# Side-chain changes in a minibinder against a CENP-V/GFA domain protein

The starting design was a 72-residue helical minibinder, modelled against a CENP-V/GFA domain-containing protein from Pseudomonadota.

Target sequence, possibly one domain of the protein: MNYKGSCHCGRVAFEVEGEIGEALACNCSICQRKGSLLWFVPREKFHLLTPEDAASSYMFNKHAIKHRFCPVCGMHPYGEGTDPKGNAMAAINIRCIEGIELSAIPVRHYDGRAL

Starting binder: GPSREQLAYDMKFQILFYIMELKAKGEKPDYEEVRREAERYFVKVLTEDGVSESRIREILREVMNELRPYFQ

All structures and outcomes here were computed, so they are plausible predictions that no measurement has checked.

Helix 1 supplied most of the interface. Its Y9 lay against target C28 and F60, F13 against C26, C28, C31 and L38, and F17 against F40, D83 and M89. Helix 3 covered the area around target Y110, while helix 2 made scattered contacts with target loops. Each variant was built from and compared with the best so far, which I call the working design.

## 1. Q6W/F17I

With Q6W/F17I, the design ranked lower than the start. Binder Q6 had rested on target F60, and F17 on F40, D83 and M89. The variant could not be placed reliably, so its contacts are unknown. A bulky tryptophan or a short, branched isoleucine might each have fitted poorly, but the pair did not separate their effects.

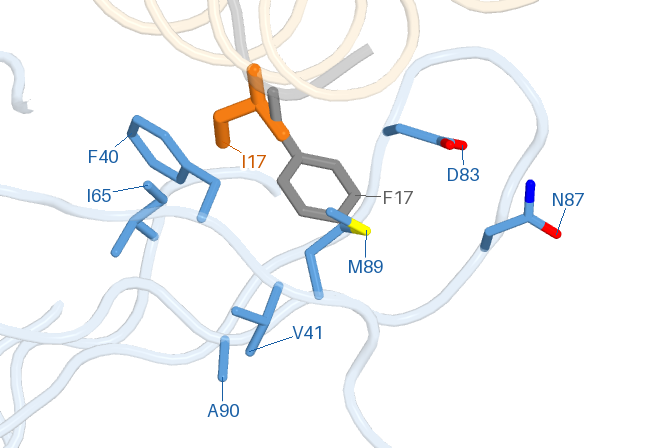
F17I, with the old side chain in gray, the new one in orange and target residues, including F40, D83 and M89, in blue. Only one of the repeated predictions is pictured each time, with dashes for its possible hydrogen bonds; some don't hold up in repeat predictions, and the text doesn't count them.

## 2. E66S

E66S, in helix 3, was predicted to bind better and became the working design. The glutamate had hydrogen-bonded to target Y110 and leaned on Y110 and L115, whereas serine made no lasting contact in this model. The gains came on helix 1: K12 bonded to the backbone of target D111, F13 reached target F40, and L16 reached target L24. A smaller, uncharged residue may have let that helix settle more closely.

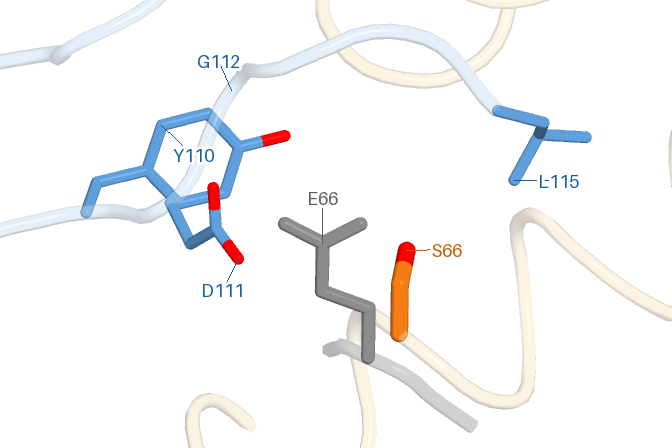
E66S beside target Y110, D111, G112 and L115.

## 3. F17N/K23V

Predicted affinity decreased sharply with F17N/K23V. Binder K23 had been close to the similarly charged target R108, and F17 had covered target F40 and M89. No dependable binding arrangement emerged, so any relief of charge repulsion could not be seen. Replacing a hydrophobic ring with a small polar amide was the likelier cause of the loss.

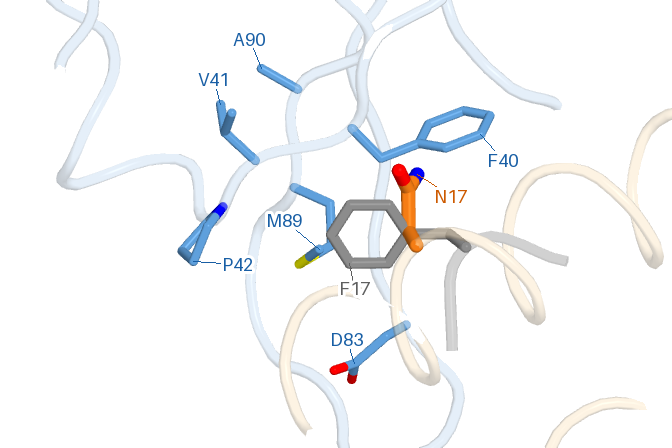
F17N among target F40, P42, D83 and M89.

## 4. F17N

F17N alone also ranked far lower, showing that K23V was not needed for a large drop. The binder's position was again uncertain. Asparagine probably could not cover the nonpolar surface of target F40 and M89, and burying an amide is costly unless it finds hydrogen-bond partners.

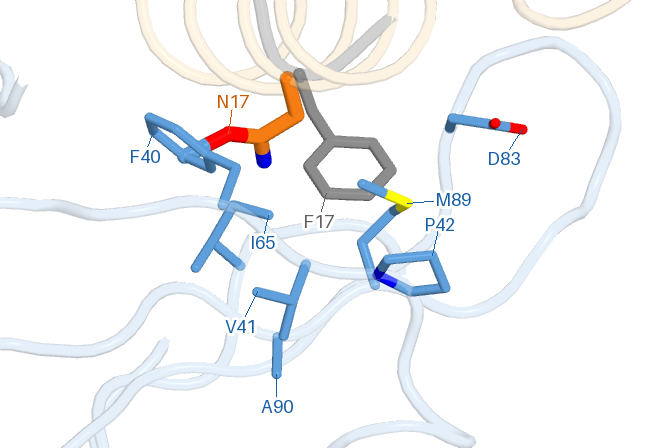
F17N with target F40, I65, D83 and M89.

## 5. Y18R/E21Y

The modelled interaction got much stronger with Y18R/E21Y, and both helix 1 changes were carried forward. Binder E21 had placed a negative charge near target D83; tyrosine removed that charge and lay against target P42, N87 and M89. R18 kept the old tyrosine's contacts with target D83, P84 and K85 and added a salt bridge to D83, though it also sat near the positive K85.

Farther along the helix, A24 met target P42 and K25 paired with target E44. Either change had a plausible benefit, and this design alone could not divide the credit.

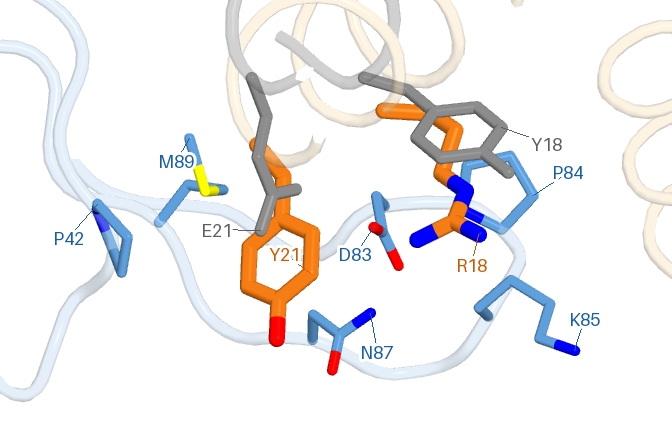
Y18R/E21Y alongside target P42, D83, P84, K85, N87 and M89.

## 6. Y21Q/L60F

Y21Q/L60F was predicted to bind far worse. Glutamine still reached target N87 and M89 but lost P42, and the salt bridge from binder K25 to target E44 disappeared. Position 60, in helix 3, had no stable target contact with either residue. That points toward the missing tyrosine ring, although an effect of L60F on the binder's own fold cannot be excluded.

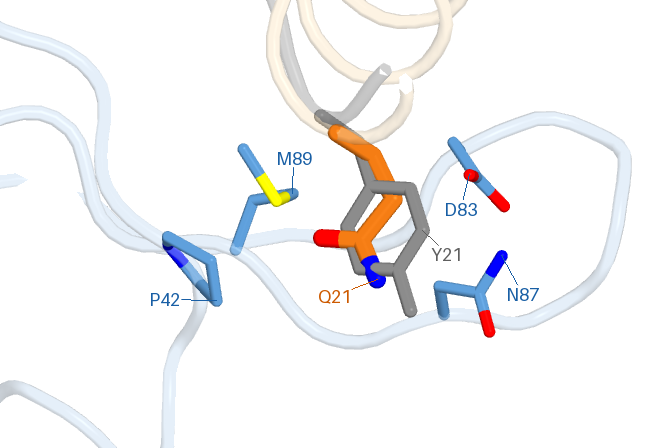
Y21Q near target P42, D83, N87 and M89.

## 7. L16F

L16F left the ranking about the same, and leucine stayed. Both side chains touched target L24, F40 and Y110 from helix 1, while binder K12 lost a hydrogen bond to the backbone of target R113. This hydrophobic patch seemed to accept the larger ring without rewarding it.

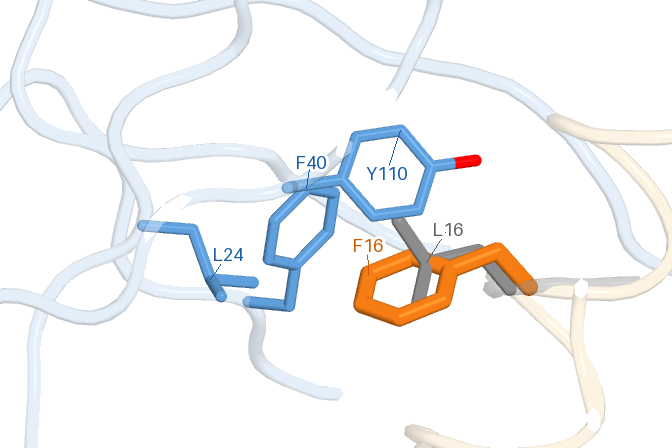
L16F facing target L24, F40 and Y110.

## 8. Y21I

The single change Y21I was expected to hurt badly. Isoleucine contacted target V41 and P42 but no longer reached N87 or M89. Binder A24 also left target P42, and K25 lost its salt bridge to target E44. New contacts, including those from helix 2 to target H63, did not compensate. Hydrophobicity alone was apparently insufficient at position 21, where the length and flat face of tyrosine may be what spans the site.

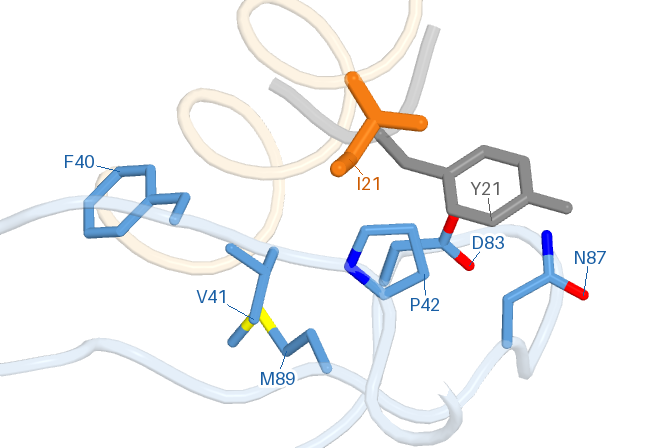
Y21I with target V41, P42, N87 and M89.

## 9. Q14L/Y21T

The Q14L/Y21T design ranked far lower. Binder Q14 had hydrogen-bonded to the backbone of target T82 and rested on P84; leucine, whose side chain cannot make that bond, only grazed the area. Threonine at 21 retained just target M89, and the contacts of binder A24 and K25 vanished again. This fitted the other replacements of Y21, leaving the separate cost of Q14L unknown.

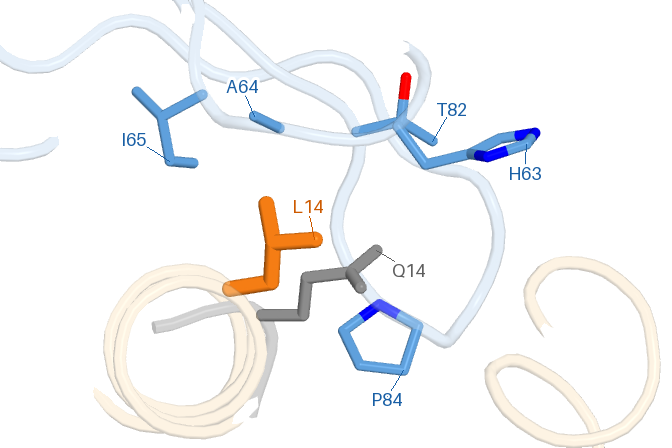
Q14L near target H63, I65, T82 and P84.

## 10. E5G

Predicted affinity was essentially unchanged by E5G, which was not kept. The glutamate, near the start of helix 1, had rested on target A114, and glycine merely brushed it. Binder K12 also lost its bond to the target R113 backbone. Neither contact appeared to contribute much.

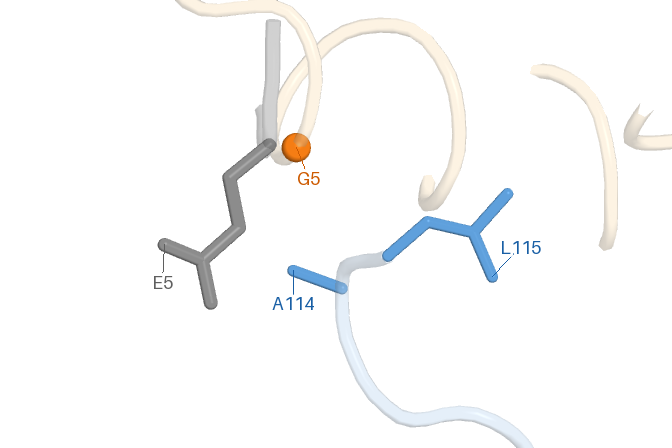
E5G next to target A114 and L115.

## 11. Q6L

Q6L made the modelled interaction weaker. Glutamine had touched target N61, whereas leucine touched both F60 and N61, with a backbone hydrogen bond to N61 as well. Elsewhere, binder Y9 gained a bond to target H67 and binder V63 lost contact with target L115. These contacts do not readily explain the decline.

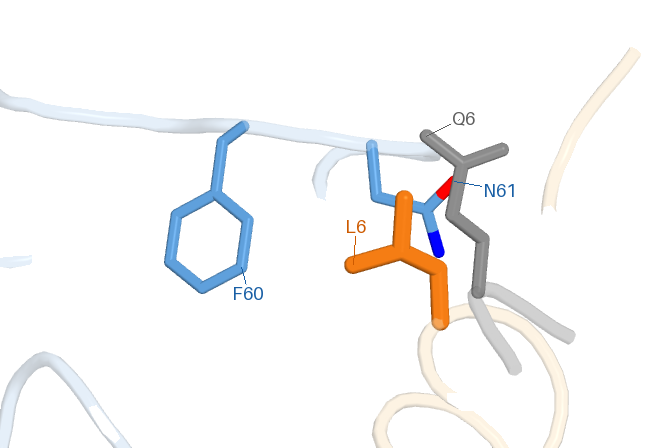
Q6L beside target F60 and N61.

## 12. A38M

A38M, in helix 2, was predicted to bind worse. Methionine settled against target P84, which alanine had only skimmed. There were gains around target H67 and Y110, but binder E5 left target A114 and K12 lost its bonds to the backbone of target D111 and R113. The extra bulk may have shifted how the binder sat, offsetting the local gain.

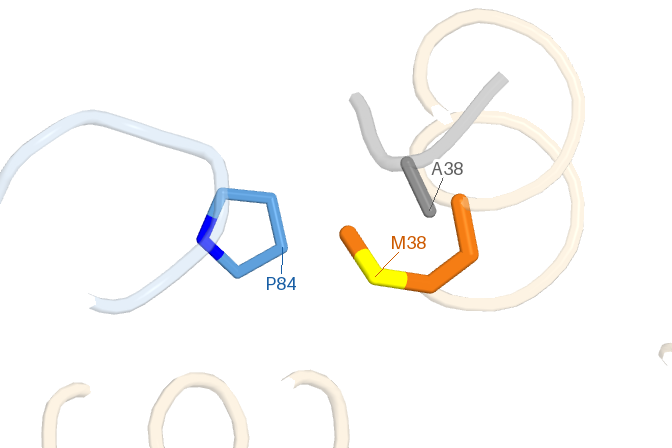
A38M and target P84.

## 13. R18Y

The reversal R18Y ranked about level with the working design, so arginine remained. Tyrosine kept the contacts with target D83, P84 and K85, giving up both the salt bridge to D83 and the like-charge approach to K85. This clarified design 5: with position 18 restored and the improvement intact, E21Y accounted for most of that gain.

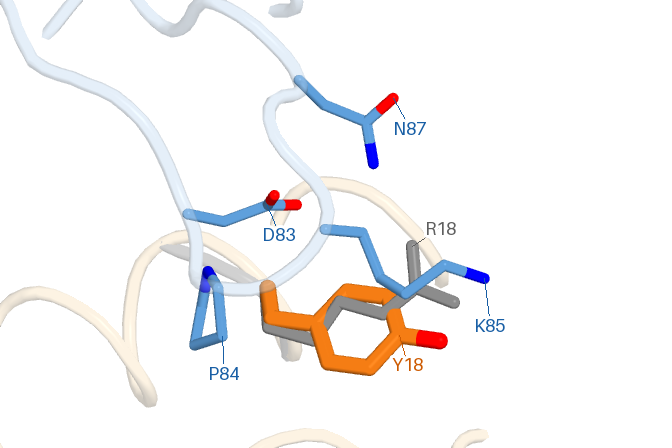
R18Y alongside target D83, P84, K85 and N87.

## 14. F17L

F17L was expected neither to help nor to hurt, and phenylalanine was retained. Leucine preserved contact with target F40, G81, D83 and M89, exchanging I65 for T82. Set against F17N, this suggested that position 17 needed hydrophobic bulk but not necessarily a ring. Isoleucine branches closer to the backbone and might fit differently, but it was tested only together with Q6W.

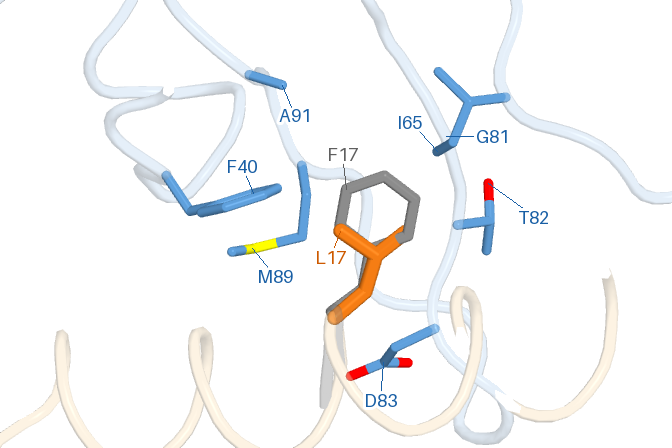
F17L among target F40, I65, G81, T82, D83 and M89.

## 15. Y9W

With Y9W, predicted affinity decreased. Tryptophan stayed on target C28 and F60 and added a hydrogen bond to the backbone of G112, while binder V45 and D49 picked up target H63. The larger ring may have been awkward to accommodate, but the contacts themselves offer no explanation.

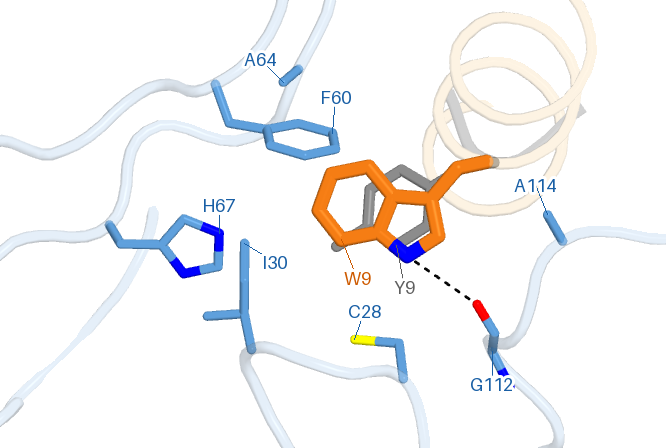
Y9W with target C28, F60, H67 and G112.

## 16. K12M/Y70F

K12M/Y70F ranked higher and became the working design. In helix 1, K12 had bonded to the backbone of target D111 and R113; methionine instead lay against Y110 and L115. In helix 3, removing the Y70 hydroxyl gave up bonds to the backbone of target H109 and D111, while the ring kept R108 and Y110 and reached L24.

Both changes traded polar interactions for nonpolar packing around target Y110. Those hydrogen bonds may not have repaid the cost of stripping water from the polar groups, though neither change was tested alone.

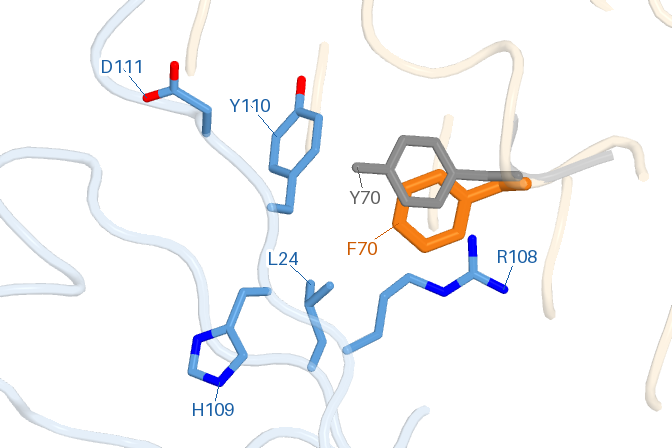
Y70F near target L24, R108, H109, Y110 and D111.

## 17. Y9L/L67N

The modelled interaction held roughly steady with Y9L/L67N, and the pair was not adopted. Leucine at 9 covered target C28 and F60 as tyrosine had. Asparagine at 67 stayed against target Y110 and hydrogen-bonded to it, while binder S66 lost the bond it had by then formed with that residue. Both changes seemed tolerable, although opposing effects could have cancelled.

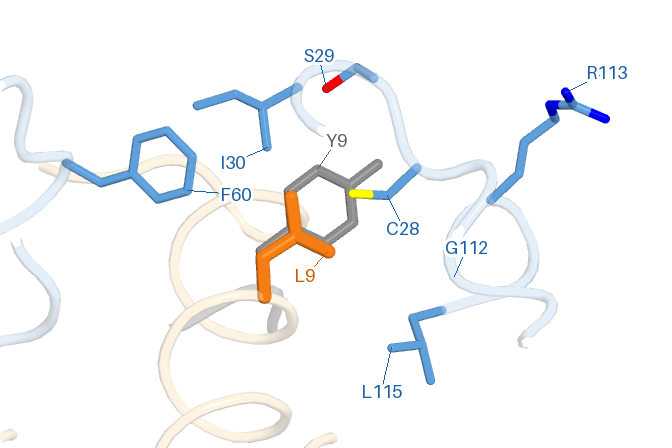
Y9L beside target C28, S29 and F60.

## 18. D49N

D49N made no appreciable difference to the ranking and was not kept. In the starting design, this helix 2 aspartate had paired with target K62 and bonded to H63. By now neither it nor asparagine held a consistent target contact, which probably explains why removing the charge mattered little.

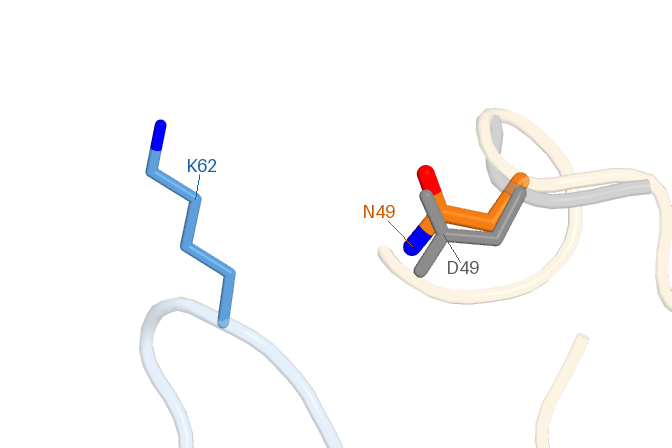
D49N with target K62.

## The final design and what the target favors

The best design overall was design 16, which carried K12M/Y18R/E21Y/E66S/Y70F and was predicted to bind far better than the start, with a confidently modelled interface.

Final binder: GPSREQLAYDMMFQILFRIMYLKAKGEKPDYEEVRREAERYFVKVLTEDGVSESRIREILREVMNSLRPFFQ

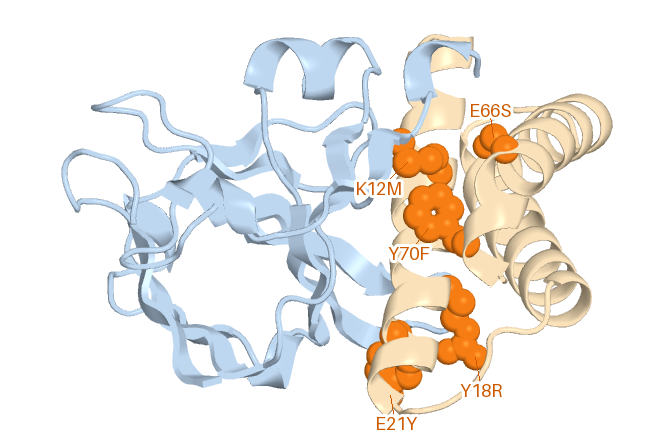
The whole final complex, with the target in pale blue, the binder in pale orange and side chains that differ from the start as orange spheres.

The predictions favored an interface built around binder positions 17 and 21. Position 17 called for a sizeable hydrophobic side chain, phenylalanine or leucine, against target F40 and M89. Position 21 did best with tyrosine spanning target P42, N87 and M89. Binder F13 and the bond from Q14 to the target T82 backbone also featured in the final interface, though neither was tested in isolation.

Around target Y110, the models preferred methionine at 12 together with phenylalanine at 70, and a small serine over glutamate at 66. Binder positions 5, 16, 18 and 49 tolerated the alternatives tried.

The predictions argued against a small polar residue at 17, and against an acidic or smaller, nonaromatic residue at 21. They also disfavored leucine at 6, tryptophan at 9 and methionine at 38, each of which added local contacts yet ranked lower.